Designing a minibinder against peptide deformylase

A cysteine stands out in this site on peptide deformylase, where it helps hold the metal used to remove formyl groups from new proteins. The starting design, a helical minibinder of 68 residues, laid its C-terminal tail nearby. All structures here were computed, and every statement about binding came from a prediction rather than a measurement.

Target sequence: MALRKVLTEGDPTLRKKSRPITAWNERLNVLVADMKETMEAYNGIGLAAPQVGILRRVFVMNIAGEELVAVNPRIVEEEGAVVGEEGCLSLPGLVGDVERPERIILEAEDLEGNTFRQELTGLAAVCVCHETDHLDGILYRDRALSALVDAEERAKERAEEGKEGSDQDEE

Starting binder: QSENEYFIRMVSLLYRLRKRKLISAEEYEKLYSEAEEIKKKFINSALRRRLFNLAEEYGFDPEFLYIL

Predicted structure:
Amino acid sequence: MALRKVLTEGDPTLRKKSRPITAWNERLNVLVADMKETMEAYNGIGLAAPQVGILRRVFVMNIAGEELVAVNPRIVEEEGAVVGEEGCLSLPGLVGDVERPERIILEAEDLEGNTFRQELTGLAAVCVCHETDHLDGILYRDRALSALVDAEERAKERAEEGKEGSDQDEE
Amino acid sequence: QSENEYFIRMVSLLYRLRKRKLISAEEYEKLYSEAEEIKKKFINSALRRRLFNLAEEYGFDPEFLYIL
Repeated sequence: MALRKVLTEGDPTLRKKSRPITAWNERLNVLVADMKETMEAYNGIGLAAPQVGILRRVFVMNIAGEELVAVNPRIVEEEGAVVGEEGCLSLPGLVGDVERPERIILEAEDLEGNTFRQELTGLAAVCVCHETDHLDGILYRDRALSALVDAEERAKERAEEGKEGSDQDEE
Repeated sequence: QSENEYFIRMVSLLYRLRKRKLISAEEYEKLYSEAEEIKKKFINSALRRRLFNLAEEYGFDPEFLYIL
């Protein structure tokens, strides 16, 4: 297993369309294993192959220990809309507000080549949309509602919001 | 929009801390229970604040709480 370099904004590779996987072989297995290690080392919850310089339609995700490997992912249904805060390993130190579907249905293949469908909501749905965009050369900056801001400053602002009694708890 | 979002990010941080052995299994369970109590009260601001303070305590750059 080897760590791979995560490409950052400005690298033209991040703007190219990735090609489908057509063979489930050792090269794919090695790529996915390296992506998982790279994602973990960089503290990400998702990583798409173009972020490590490989223009293939595959991403990995790990939210609280729940792993997902999606080969040739397709979002076949979207419902609702929610605005959330996003960051990206390829845009270090930045955060922005992005509107994503509240619920999606993901169709993809696993590492054995079997097609699966999965309904996703919340952070997982956001992450899948974000990683799938990478496969089309789309960065979350392209969808942000306003200019990206410094993540450390945003985190401080958010941590202090509840101290003034303006707590907004939602269902 | 969902009160689950900050809880999931908290649990994801706790998973990472436990996997790297930065906290004991006992500390993991305690922190998880605290997050559950805050979630039950629907006080998202308190959960968000706890998440950021915990990340800072263990030297995580706050941006990693947003990274997808």

The first candidate was V11I/R16K, both in the binder's first helix. Val11 rested against target Ala64, while Arg16 hydrogen-bonded to the backbone of target Asn43 and Gly44. When assessed, it was predicted to fall far short of the starting design. It could not be placed confidently on the target. Lysine keeps the charge but may not reproduce arginine's spread of hydrogen bonds, although the bulkier isoleucine could also have been responsible.

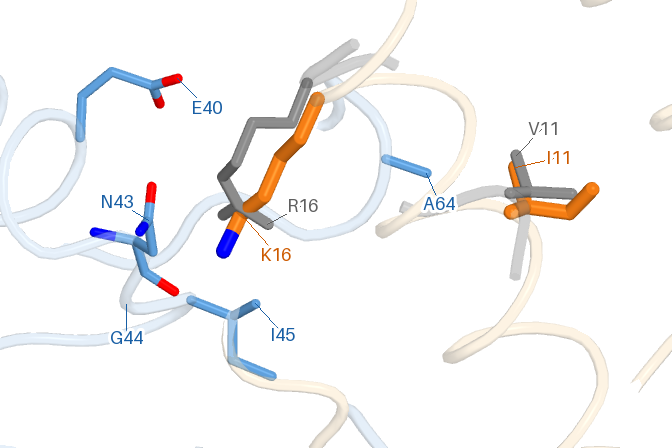
V11I/R16K is overlaid on the earlier pose near target Asn43, Gly44 and Ala64, with old side chains gray, new ones orange and target residues blue. In every panel, a dashed line is a polar contact in that particular model; the text counts only contacts that most of the models share.

S12V/N44K changed binder Ser12, which hydrogen-bonded to the backbone of target Ala64, and binder Asn44, which grazed target Asp169. According to the structural model, the pair greatly decreased binding. No reliable pose emerged, possibly because valine lacks serine's hydroxyl.

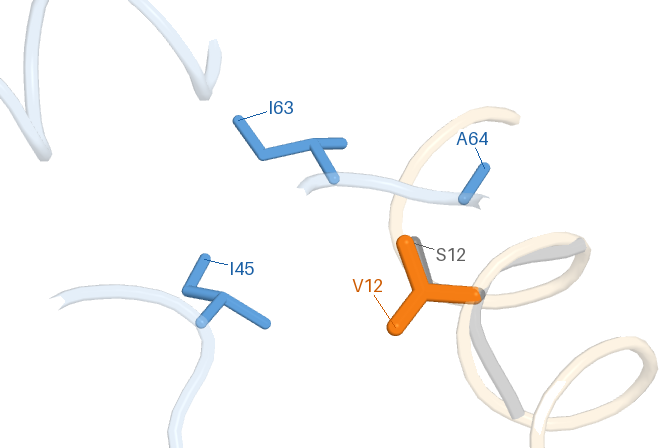
S12V is overlaid on the earlier pose beside target Ile45, Ile63 and Ala64.

Q1H/R16L replaced binder Gln1, which only brushed target Glu171, and Arg16, the partner of target Asn43 and Gly44. In this model, the mutations appeared to leave the binder far worse at binding. Its placement was uncertain. Leucine's side chain cannot donate hydrogen bonds, so suspicion again fell on losing the arginine.

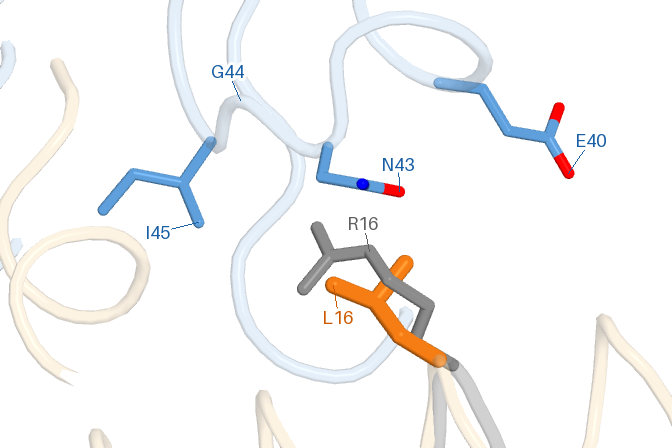
R16L is shown with target Glu40, Asn43, Gly44 and Ile45.

I8V/R49N shortened binder Ile8, which lay against target Leu123, and binder Arg49, which met target Gly162 and Lys163. Once the pair was introduced, the predicted interaction weakened sharply. Shorter side chains may have covered less surface, but there was no trustworthy pose to confirm this.

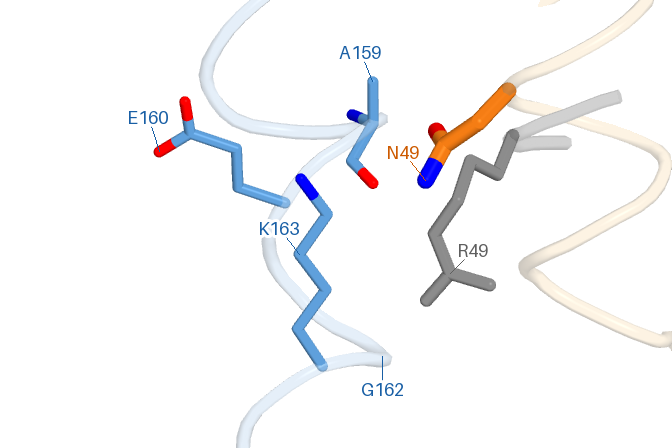
R49N is overlaid on the earlier pose near target Ala159, Gly162 and Lys163.

E5Y/P62A altered binder Glu5, a loop residue with no steady contact, and Pro62 in the fourth helix, which scarcely reached target Ala155. On assessment, this candidate was predicted to outperform the start, and it became the working design. Tyr5 packed against target Leu123 and hydrogen-bonded to the backbone of target Glu85, while Ala62 met target Glu152. Binder Gln1 also settled against target Gly84. Tyrosine plausibly suited a spot offering both nonpolar surface and exposed backbone, though either mutation may have helped.

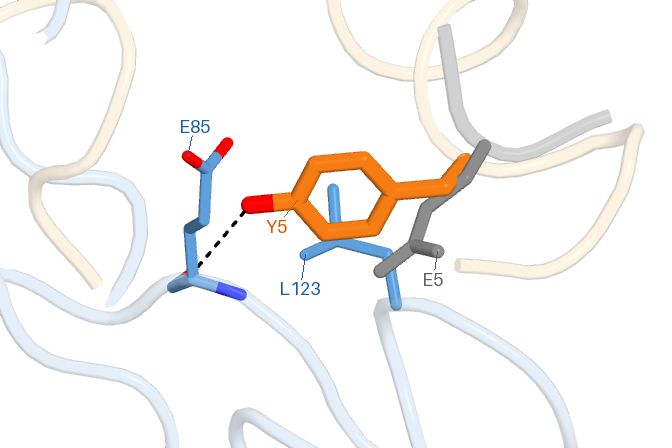
E5Y is shown with target Glu85 and Leu123.

Q1I/E63F changed binder Gln1, now paired backbone to backbone with target Val83, and binder Glu63, which hydrogen-bonded to the backbone of target Gly93. The structural model indicated a large decrease in binding and gave no dependable pose. Phenylalanine may have removed a useful polar link.

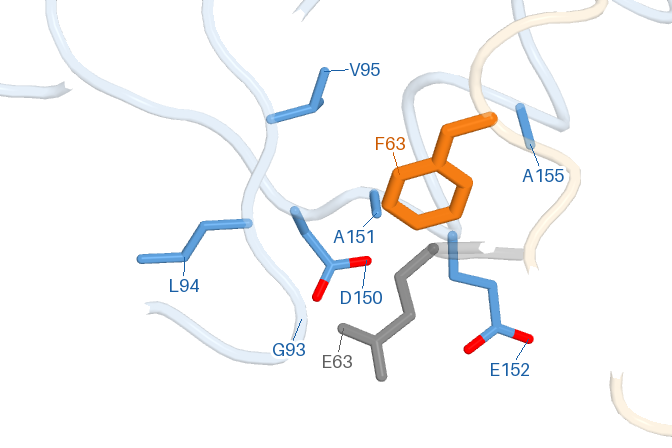
E63F is overlaid on the earlier pose near target Gly93, Val95 and Ala151.

Y66R replaced a binder tyrosine that sat among target Glu85, Val95, Ala151 and Arg154, its backbone bonded to target Gly87. In this model, the single mutation appeared to leave the binder much worse at binding. The complex was uncertain, but a flexible, charged chain probably substituted poorly for the ring, especially beside the target's own arginine.

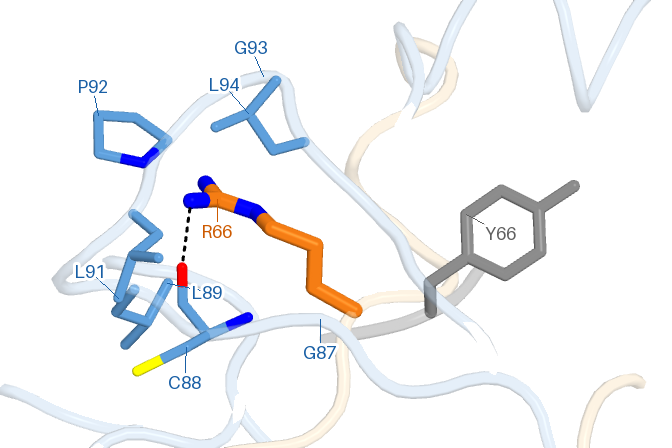
Y66R is shown with target Gly87, Cys88, Leu89 and Gly93.

R48D reversed a charge in the binder's third helix, where Arg48 formed salt bridges with target Glu161 and Asp169 while pressing against the like-charged target Arg158. Once it was introduced, the computed interaction weakened. Asp48 made a salt bridge with target Arg158, but the earlier bridges disappeared, as did one between binder Arg20 and target Glu40. Relieving the repulsion apparently did not repay those losses.

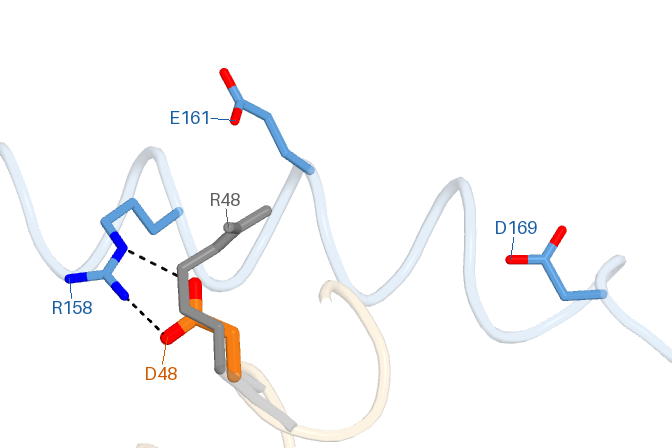
R48D is shown with target Arg158, Glu161 and Asp169.

Q1A/V11N changed binder Gln1, which lay along target Val83 and Gly84, and binder Val11, now only skimming target Ala64. When assessed, the candidate was predicted to underperform the working design by a wide margin. No credible pose was available to explain this, though asparagine is generally a poor helix former.

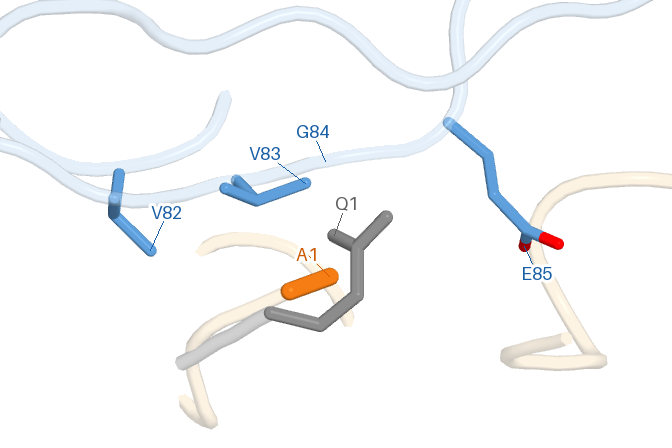
Q1A is overlaid on the earlier pose beside target Val82, Val83 and Gly84.

E63K/I67V altered binder Glu63, the partner of target Gly93, and Ile67 in the tail, which touched target Leu89. According to the structural model, binding decreased greatly. Lys63 left target Gly93 for target Ala151, while Val67 touched target Cys88 and Leu89 and paired with the backbone of target Ile45. Binder Phe52 also lost target Ala159. Both candidates lacking Glu63 had fared poorly, suggesting that its hydrogen bond mattered, although neither isolated it.

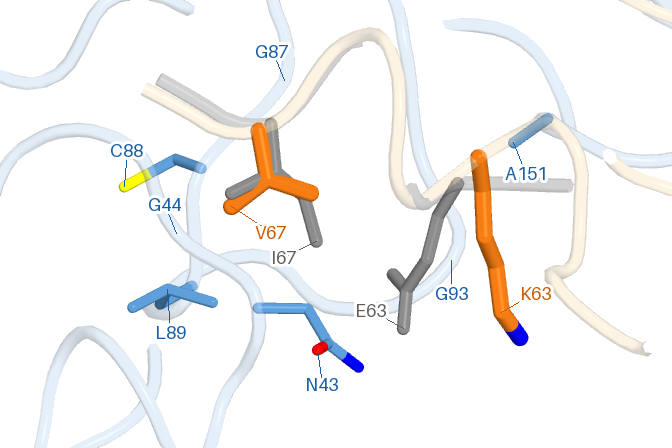
E63K/I67V is shown with target Cys88, Leu89, Gly93 and Ala151.

I67N/L68I changed the tip of the binder's tail. Ile67 leaned on target Leu89, and Leu68 nestled among target Ile45, Glu86, Val126, Cys127 and His130. In this model, the pair appeared to leave the binder better at binding, and both mutations were carried forward. Asn67 lay along target Gly87, Cys88 and Leu89 and hydrogen-bonded to the cysteine's backbone. Ile68 retained target Glu86, Cys127 and His130, along with a backbone bond to target Gly87. The amide may have satisfied exposed backbone that a hydrocarbon could not, but the two effects were not separated.

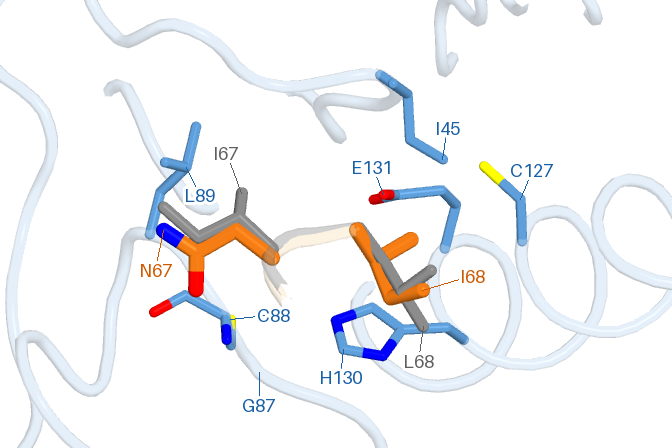
I67N/L68I is shown with target Gly87, Cys88, Leu89, Cys127 and His130.

S12N/N67D replaced binder Ser12 and Asn67, which bonded to the backbone at target Ala64 and Cys88, respectively. With these mutations in place, the predicted interaction weakened severely, and the pose was unreliable. Asparagine, like valine earlier, may have been too large for position 12, or a charge at position 67 may have been costly to bury.

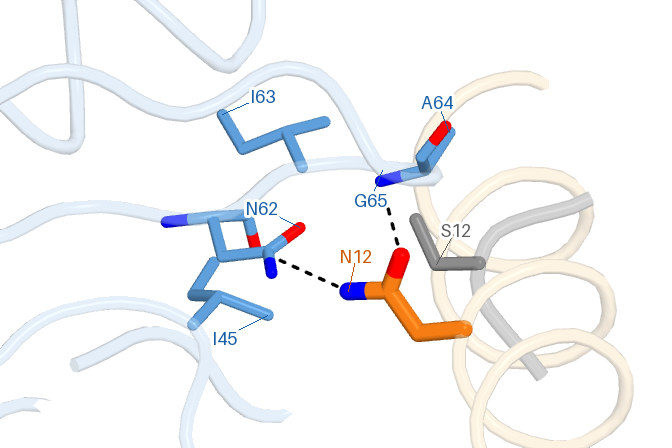
S12N is shown with target Ile63, Ala64 and Gly65.

F64D exchanged a ring in the binder's fourth helix, which rested on target Asn43, for a small acid. Once assessed, the candidate was predicted to outperform the working design and took its place. Asp64 kept that contact and added a hydrogen bond to target Asn43. Elsewhere, binder Tyr5 gained target Gly122 and Val126, and binder Tyr6 bonded to target Glu85, although binder Arg49 lost a bond to target Gly162. A carboxylate probably complemented the target's amide better than a nonpolar ring had.

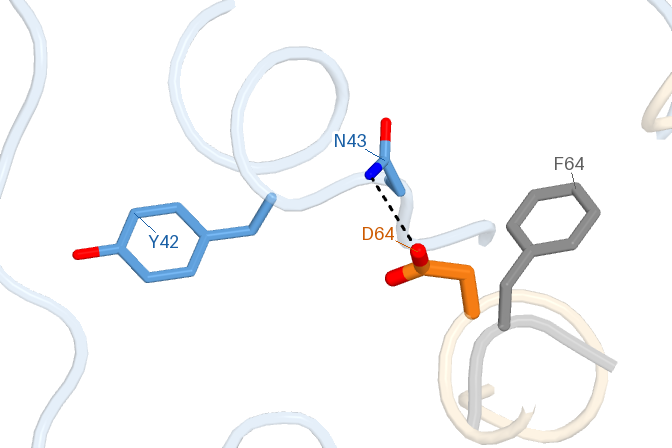
F64D is shown with target Tyr42 and Asn43.

Y66R was then applied to this new working design, where Tyr66 touched target Glu85, Val95 and Arg154. According to the structural model, it again greatly decreased binding, leaving no convincing pose. The same result in two backgrounds strengthened the inference that the ring helped seat the tail.

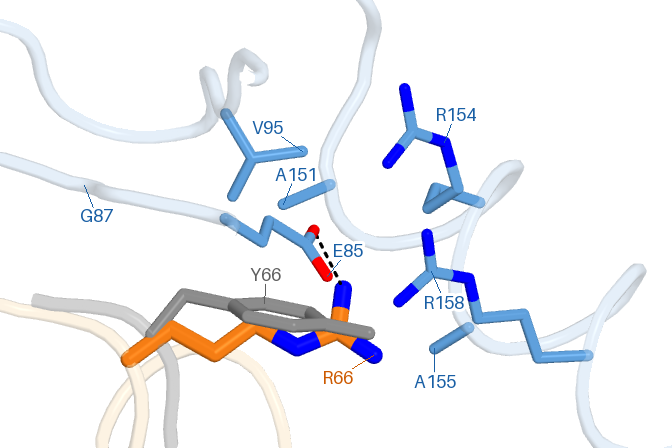
Y66R is shown with target Glu85, Gly87, Val95 and Arg154.

Q1S/R9K changed binder Gln1, still paired with target Val83, and binder Arg9, which lay on target Leu123 and bonded to the backbone of target Glu85. In this model, the pair appeared to leave the binder far worse at binding. Ser1 shifted to target Glu171, Lys9 found no lasting partner, and binder Ile68 lost target Ile45 and Gly46. Lysine may have lacked the reach and bonding geometry of arginine, though the displaced N-terminus could also have contributed.

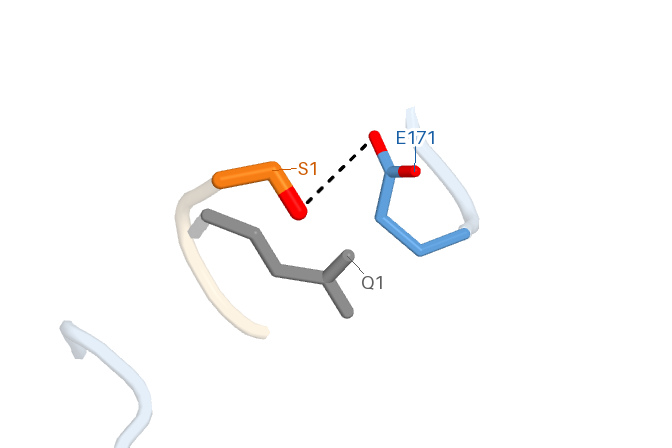
Q1S is shown with target Glu171.

R16Q/F52Y altered binder Arg16, which now formed a salt bridge with target Glu40 while contacting target Asn43 and Gly44, and binder Phe52, which covered target Ala155, Arg158 and Ala159. Once both were introduced, the modelled interaction became much weaker, and the binder could not be positioned with confidence. Losing the charge may have hurt, as might adding a hydroxyl against the alanines.

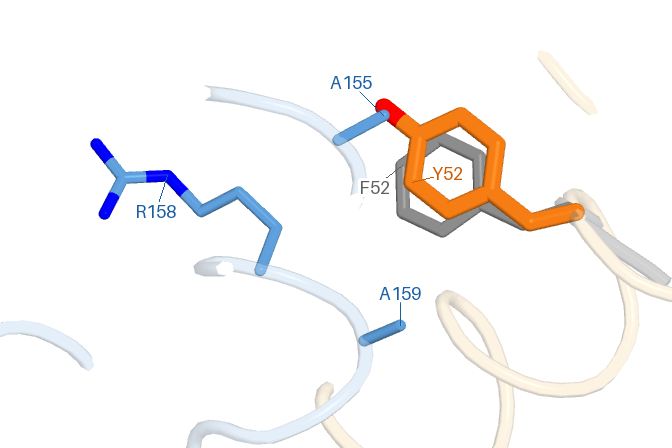
F52Y is overlaid on the earlier pose beside target Ala155, Arg158 and Ala159.

The best design overall was the F64D candidate, carrying E5Y/P62A/F64D/I67N/L68I. It was predicted to bind far better than the start, with a confidently modelled interface.

Final binder: QSENYYFIRMVSLLYRLRKRKLISAEEYEKLYSEAEEIKKKFINSALRRRLFNLAEEYGFDAEDLYNI

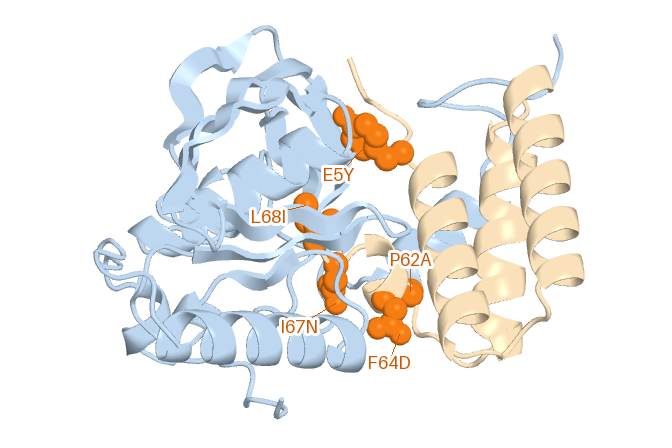
The final complex is shown with the target pale blue, the binder pale orange and the side chains of E5Y/P62A/F64D/I67N/L68I as orange spheres.

Taken together, the predictions favored a binder whose tail paired with the backbone of target Gly87, with tyrosine at binder position 66, a neutral amide at 67 beside target Cys88, and a branched nonpolar residue at 68 against target Cys127 and His130. They preferred aspartate at binder position 64, facing target Asn43, and favored tyrosine at 5, on target Leu123, together with alanine at 62. Binder Arg48 was better kept for the acidic residues nearby.

Only binder positions 48, 64 and 66 were tested singly. Paired mutations argued more tentatively for keeping the binder's hydrogen-bonding Gln1, Arg9, Arg16 and Glu63, its small Ser12, and the packing of its Ile8, Val11, Arg49 and Phe52. The predictions disfavored arginine at 66 and aspartate at 48, and cautioned against treating lysine as a safe replacement for an arginine that reached the target's backbone.